User: The target is an archaeal protein of the YggU family, annotated as a putative ACR, and I have a 94-residue helical minibinder against it.

Target sequence: MEAIMNALIRTGKKKFGLSFDSENELLIIEITENPEKGKANKEIIKELKKFFKSEIELVSGLKSKKKRIKISLPKQEVLNLLNNTN

Starting binder: MNYYIRKAKKALNRAKKKFEKFKRLFEKYAKNLEELSKMLELFKEILKEQEEEIKEAAKLDEEDKKETLEQVGKMIETNMRIIDKNIEEIEKLQ

Structure prediction before any mutation:
Amino acid sequence: MEAIMNALIRTGKKKFGLSFDSENELLIIEITENPEKGKANKEIIKELKKFFKSEIELVSGLKSKKKRIKISLPKQEVLNLLNNTN
Amino acid sequence: MNYYIRKAKKALNRAKKKFEKFKRLFEKYAKNLEELSKMLELFKEILKEQEEEIKEAAKLDEEDKKETLEQVGKMIETNMRIIDKNIEEIEKLQ
């Protein structure tokens, strides 16, 4: 029911960015924070909550740039929202 | 149209409607099982990754270790809730 998405995190960017690699079903998340734990993850959760307007939880990859993220929406709705922004 | 032909066509239409209901119920059941199978494989990997995250956290200084393990603990709690929801879905299929 709720989506679990694979994500690749790119740090040190000028602004938050979100795109979707549909071939690999991979979220590309660009963030401004350093790769310091806590700060990067807080930015990711904050920005994804704003975009999806839903609860966002990290399910794996705490200190990794390869993360798995739970989005409290059906997967099809997540995909629909990603298509509308890119 | 011949009475017997009309009667047979009406019966066939009723049978077709019953078959469509059977088909849709079966397809929904099969789709639910497919989704549960994907979740099973996914959580095999997630739990393995969390085991590694605990091992890596054990190598940190005590202050960083505490903070990291608290965050891993929160992720484990989230994963347990998701697993519980999947158990509930399996119970609904019985």
């Amino acid at each position: 029911m709720e989506a679990i998405m694979n994500a690749l995190i790119r740090t040190g960017k000028k602004k938050f960015g979100l795109s979707f690699d549909s071939e690999n079903e991979l979220l590309i998340i660009e963030i401004t924070e350093n790769p310091e734990k806590g700060k990067a993850n807080k930015e990711i959760i904050k920005e994804l909550k704003k975009f999806f307007k839903s609860e966002i939880e990290l399910v794996s990859g705490l200190k990794s740039k390869k993360k798995r993220i739970k989005i409290s929406l059906p997967k099809q709705e997540v995909l629909n929202l990603l298509n509308n922004t890119n | 149209m011949n009475y017997y032909i009309r009667k047979a066509k009406k019966a066939l239409n009723r049978a077709k409607k019953k078959f469509e209901k059977f088909k849709r119920l079966f397809e929904k059941y099969a789709k639910n099982l497919e989704e549960l199978s994907k979740m099973l494989e996914l959580f095999k990997e997630i739990l393995k990754e969390q085991e590694e995250e605990i091992k890596e956290a054990a190598k940190l200084d005590e202050e960083d270790k505490k903070e990291t393990l608290e965050q891993v603990g929160k992720m484990i709690e989230t994963n347990m809730r998701i697993i519980d929801k999947n158990i509930e879905e399996i119970e609904k299929l019985q």

Where does the binder sit?

Reply: Its second and third helices face a site made of target strand residues I4, E57 through S60, R68 and K70, and loop residues E2, K37 and G61 through K63. Every structure and binding effect here comes from computer prediction, not from experiment.

User: Binder L60, in a loop, grazes target K63. Is the L60M variant predicted to bind more strongly?

Reply: No, it appears comparable. Methionine rests against target K63, but small contacts with target S60 and I4 disappear, perhaps offsetting that. The starting design remains the running best.

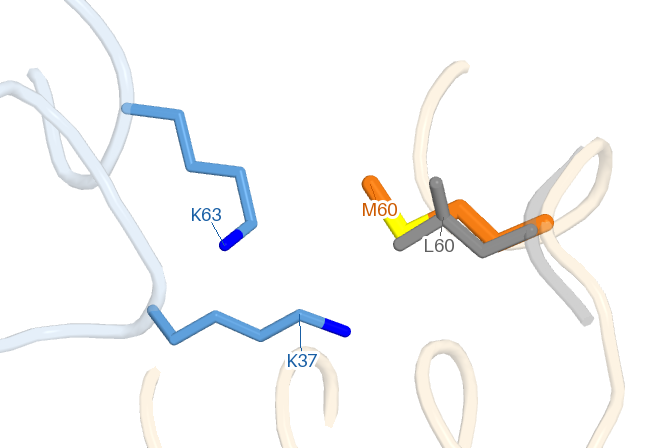
L60M near target K37 and K63, with the old side chain gray, the new one orange and target residues blue. These views use one predicted model apiece and draw its polar contacts as dashes; the text counts only contacts that most of the models share.

User: Binder T78, on helix 3, lies against target E57 and hydrogen-bonds to it. Is T78E something I'd regret ordering?

Reply: Probably; predicted binding gets worse, so T78 stays. The glutamate forms a salt bridge with target K70, but sits close to E57, which loses its own bridge to binder R81. Replacing a hydrogen bond with repulsion between two acids is the likely cost.

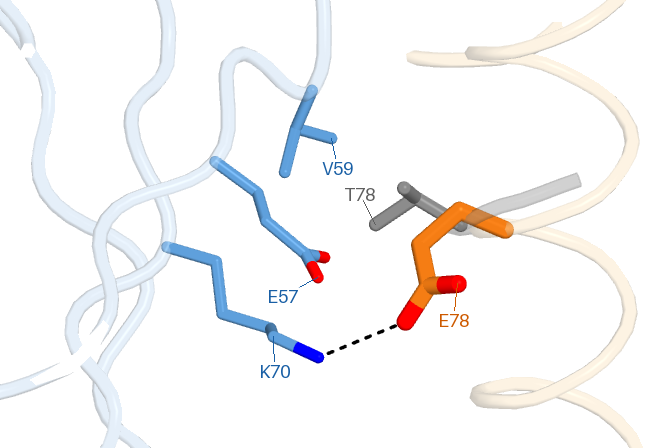
T78E with target E57, V59 and K70.

User: On binder helix 2, Q50 brushes target V59, and E53 hydrogen-bonds to the backbone of target G61 and L62. On helix 3, N79 bonds to the V59 backbone. Do Q50E, E53R and N79Q together strengthen binding?

Reply: No, predicted binding gets far weaker, with no reliable placement of the binder, so none is kept. Arginine cannot accept hydrogen bonds from backbone NH groups as glutamate can, making E53R a suspect, but the three effects cannot be separated.

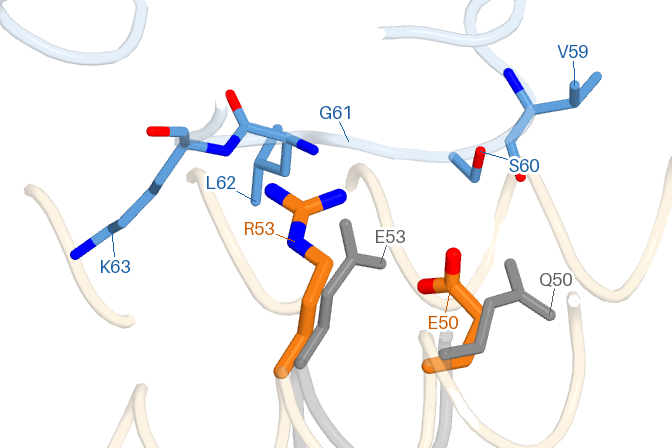
E53R and Q50E, laid onto the earlier design's pose, with target V59 through K63.

User: Binder M39, on helix 2, only skims target I4. Is the M39V variant predicted to bind more strongly?

Reply: No, it appears comparable and is set aside. Valine meets target M1 while binder I82 loses touch with I4, which looks like an even trade at the interface's edge.

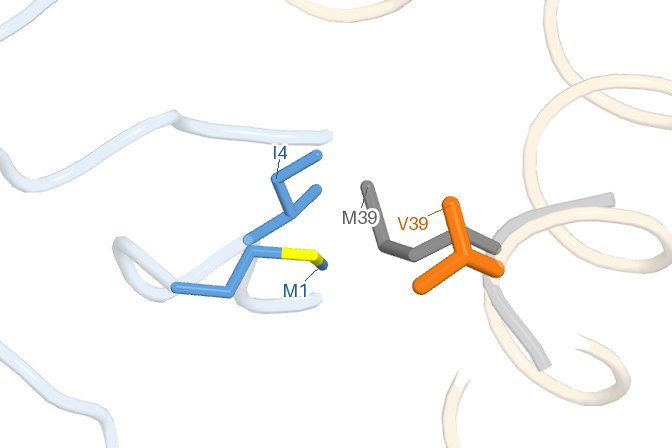
M39V with target M1 and I4.

User: Binder T68, on helix 3, leans on target K63. Would I regret ordering T68D?

Reply: No, it improves predicted binding and becomes the running best. Aspartate touches target L62 and K63 and forms a salt bridge with the lysine. Giving that positive charge a partner probably explains the gain.

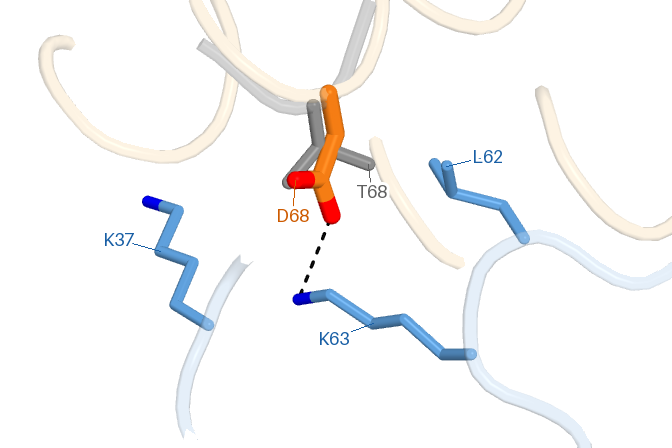
T68D with target K37, L62 and K63.

User: Binder E49, on helix 2, hydrogen-bonds to target S60 and forms a salt bridge with target R68. Does E49K strengthen binding?

Reply: No, predicted binding gets far weaker, and the complex has no dependable arrangement. Lysine presumably turns attraction to the arginine into repulsion and upsets the bond to the serine. E49 stays.

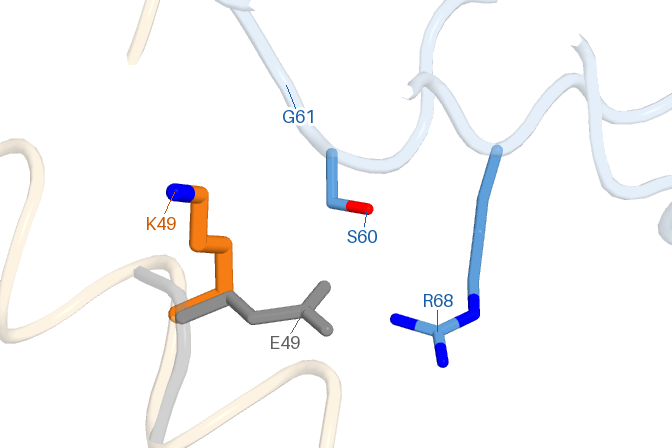
E49K with target S60, G61 and R68.

User: Binder N86, on helix 3, has a glancing contact with target M1. Is the N86M variant predicted to bind more strongly?

Reply: No, it appears comparable. Methionine hardly reaches target M1 either, though binder M39 now settles against it. The position seems too peripheral to matter much, and the running best stands.

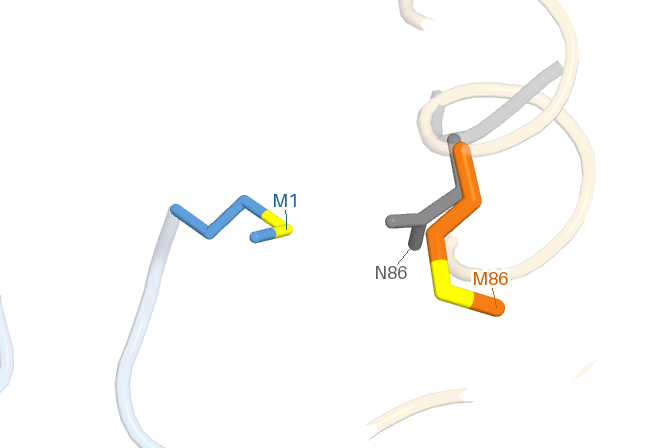
N86M with target M1.

User: Binder D68 touches target L62 and pairs with K63. Is D68Y something I'd regret ordering?

Reply: Probably; predicted binding gets worse, so D68 stays. Tyrosine touches both residues but cannot form the salt bridge. Binder E49 and E53 also lose their hydrogen bonds to target S60, G61 and L62, suggesting that the bulky ring disturbs the fit along this loop.

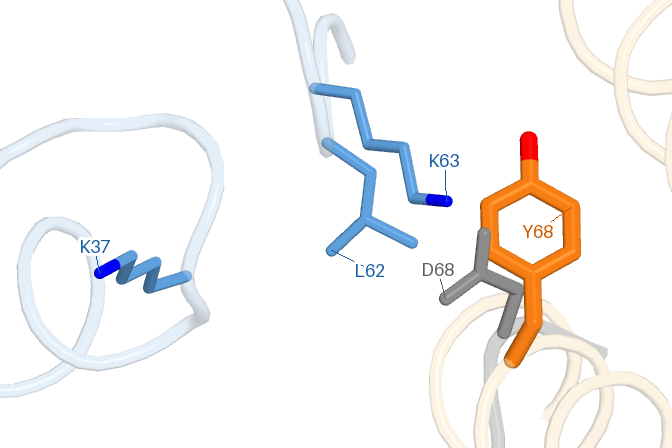
D68Y with target K37, L62 and K63.

User: Binder Q50, on helix 2, makes only faint contact with target V59. Does Q50N alone strengthen binding?

Reply: Yes, it strengthens predicted binding and joins T68D in the running best. Asparagine hydrogen-bonds to the target V59 backbone, and binder N79 regains contact with that valine's side chain. In this design, the shorter amide seems better placed to meet the strand.

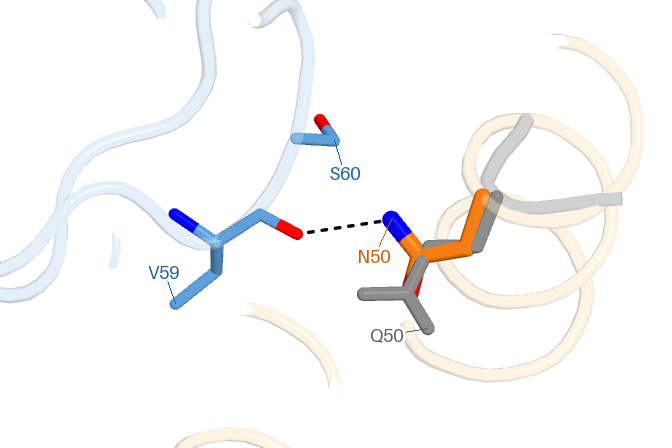
Q50N with target V59 and S60.

User: Binder E63, on helix 3, has no lasting contact with the target. Is the E63R variant predicted to bind more strongly?

Reply: No, it appears comparable and is not kept. Arginine finds no partner either, which probably explains why reversing the charge matters so little.

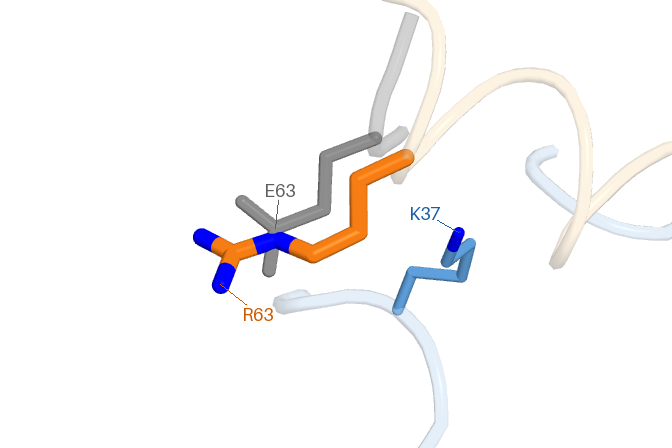
E63R with target K37.

User: Would I regret ordering E63K, at that same non-contacting position?

Reply: Not really; predicted binding is unchanged, as is the running best. Lysine also makes no stable contact, so this position seems to accept either charge.

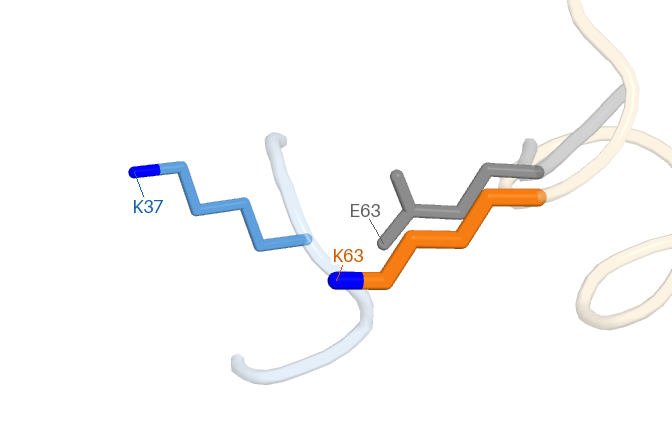
E63K with target K37.

User: Binder M39 skims target I4, while on helix 3, Q71 rests on target L62 and R81 pairs with target E57. Do M39Q, Q71H and R81H strengthen binding?

Reply: No, predicted binding stays about the same, and none carries forward. Binder Q39 meets target M1, H71 keeps the L62 contact, and H81 gives up the salt bridge. That bridge may be dispensable, unless the other mutations compensate.

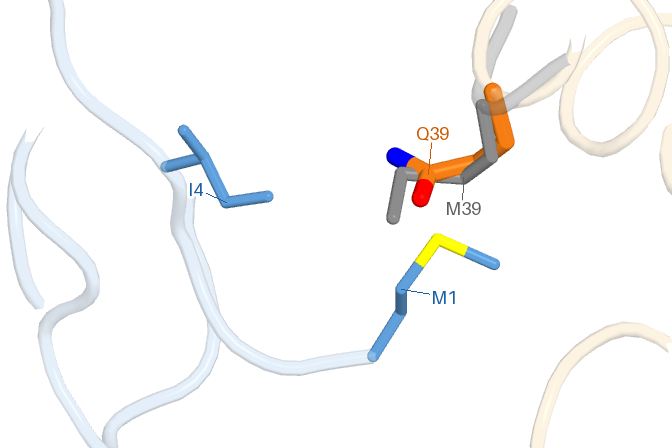
M39Q with target M1 and I4.

User: On binder helix 2, E34 has no regular target contact and L42 lies against target I4 and R68. On helix 3, V72 just reaches target L62. Is the variant with E34P, L42I and V72I predicted to bind more strongly?

Reply: Yes, it appears to bind far more strongly, and all three enter the running best. Binder P34 makes no stable contact, I42 keeps I4 but leaves R68, and I72 now sits against L62. Isoleucine's extra carbon may fill space beside that leucine, and proline may steady the start of helix 2, but no single mutation can be credited.

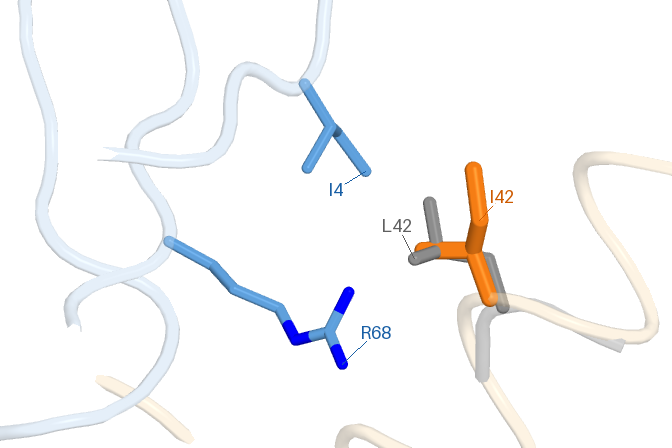
L42I with target I4 and R68.

User: Binder E49 engages target S60 and R68, M75 on helix 3 covers target L58 through S60, and N79 bonds to the V59 backbone. Would I regret ordering E49D, M75Q and N79L together?

Reply: Not really; predicted binding is unchanged, and the running best stands. Binder D49 keeps the hydrogen bond and salt bridge, suggesting that either acid serves, and Q75 covers the same stretch. L79 loses the backbone bond, perhaps offset by added contacts with target G61, K63 and R68.

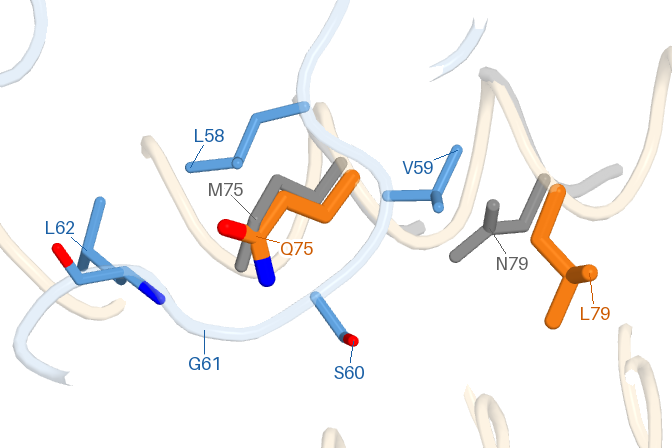
M75Q and N79L with target L58 through L62.

User: Binder K17, on helix 1, is out of contact, N50 bonds to the target V59 backbone, and I72 rests on target L62. Do K17R, N50Q and I72V strengthen binding?

Reply: No, predicted binding stays about the same, so none is adopted. Binder R17 finds no partner, Q50 now makes the backbone bond while N79 loses its own, and V72 draws away from L62 as M75 meets it. So glutamine can also reach the strand, and I72 alone is unlikely to explain the earlier large gain.

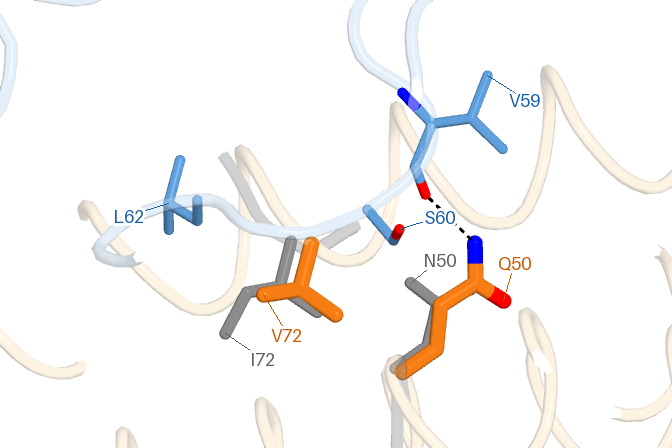
N50Q and I72V with target V59, S60 and L62.

User: Binder E67, on helix 3, grazes target K37. Is the E67M variant predicted to bind more strongly?

Reply: No, it appears comparable and is left out. Methionine also just grazes the lysine, and binder D68 nestles against target K63. The acid at 67 apparently contributes little.

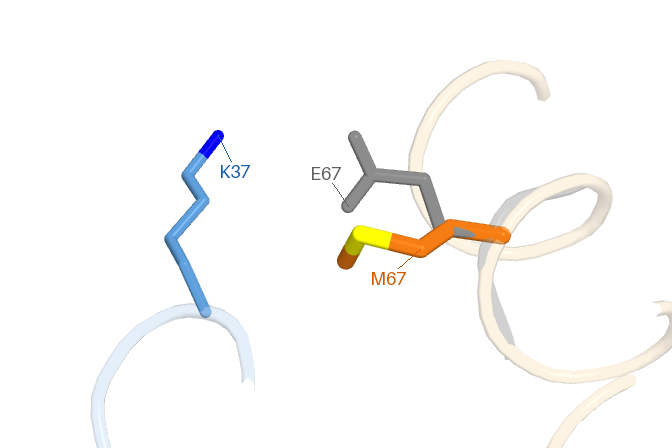
E67M with target K37.

User: Binder L33 sits in a loop with no steady hold on the target. Is L33E something I'd regret ordering?

Reply: Not really; predicted binding is unchanged, and L33 stays. Glutamate is also out of reach, and the small gains elsewhere, against target I4 and K63, seem to count for little.

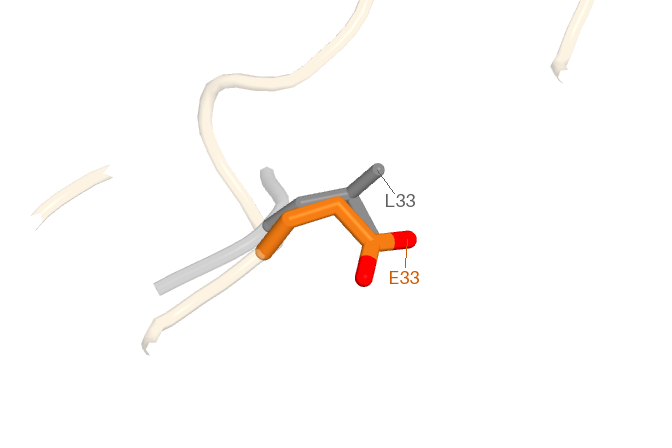
L33E, with no target residue close enough to draw.

User: Along binder helix 3, M75 covers target L58 through S60, I82 leans on target K70, and N86 now lacks a partner. Do M75Y, I82E and N86Y strengthen binding?

Reply: No, predicted binding stays about the same, and the running best holds. Binder Y75 extends to target L62, Y86 meets M1, and E82 forms a salt bridge with K70. However, E82 lies near target E2, and binder K85 near target K70, so like charges may cancel the gains.

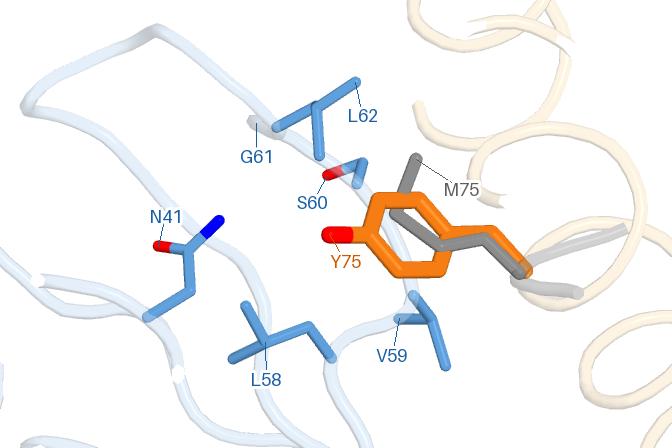
M75Y with target N41 and L58 through L62.

User: Binder E67 still just brushes target K37. Is the E67Q variant predicted to bind more strongly?

Reply: No, it appears comparable and is not kept. Glutamine has no stable target contact, which, as with methionine, suggests that little depends on this side chain.

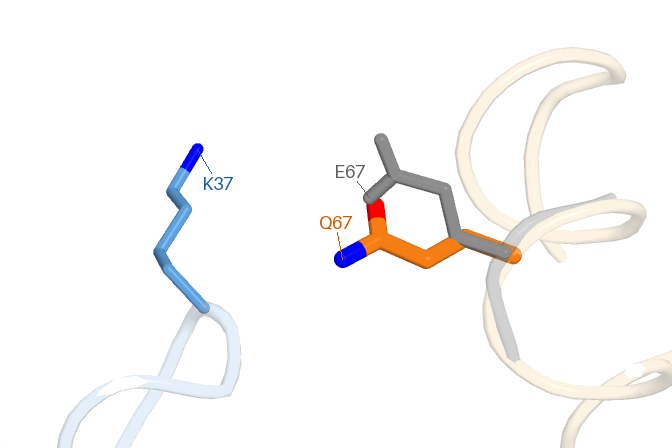
E67Q with target K37.

User: Which design is best overall?

Reply: The one carrying E34P, L42I, Q50N, T68D and V72I. It is predicted to bind far better than the starting design, with a confidently modelled interface.

Final binder: MNYYIRKAKKALNRAKKKFEKFKRLFEKYAKNLPELSKMLEIFKEILKENEEEIKEAAKLDEEDKKEDLEQIGKMIETNMRIIDKNIEEIEKLQ

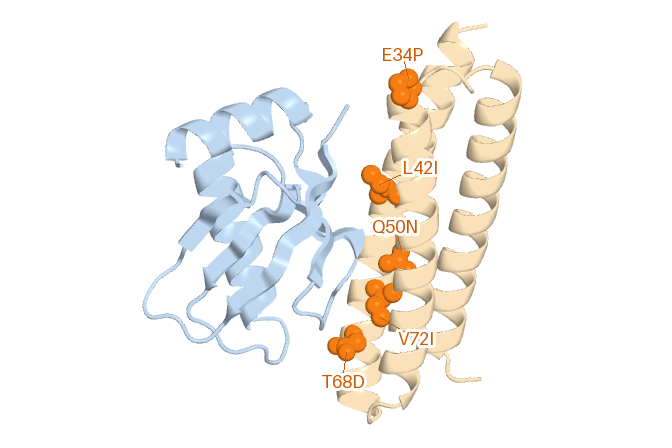
The final complex, with the target pale blue, the binder pale orange and side chains that differ from the start as orange spheres.

User: What does this target want from a binder?

Reply: The predictions favor polar partners along target E57 through K63, and acids facing its basic residues. The clearest preferences are an acid at binder 49 for target S60 and R68, and aspartate at binder 68 for target K63. An amide at binder 50 meets the V59 backbone, with asparagine favored when changed alone. Binder T78 suits target E57, and E53 holds the G61 and L62 backbone, though it is never tested alone.

Nonpolar contacts surround these bonds: binder I42, F43 and I46 on target I4, I72 on L62, and M75 across L58 through S60. Position 75 also accepts glutamine or tyrosine alongside other mutations. The largest predicted gain belongs to P34, I42 and I72 as a set, while binder positions 33, 39, 60, 63, 67 and 86 tolerate the changes tried.

The predictions argue against lysine at binder 49, a bulky ring at 68, glutamate at 78, and combining Q50E, E53R and N79Q. A new salt bridge appears most useful when it brings no like charges together.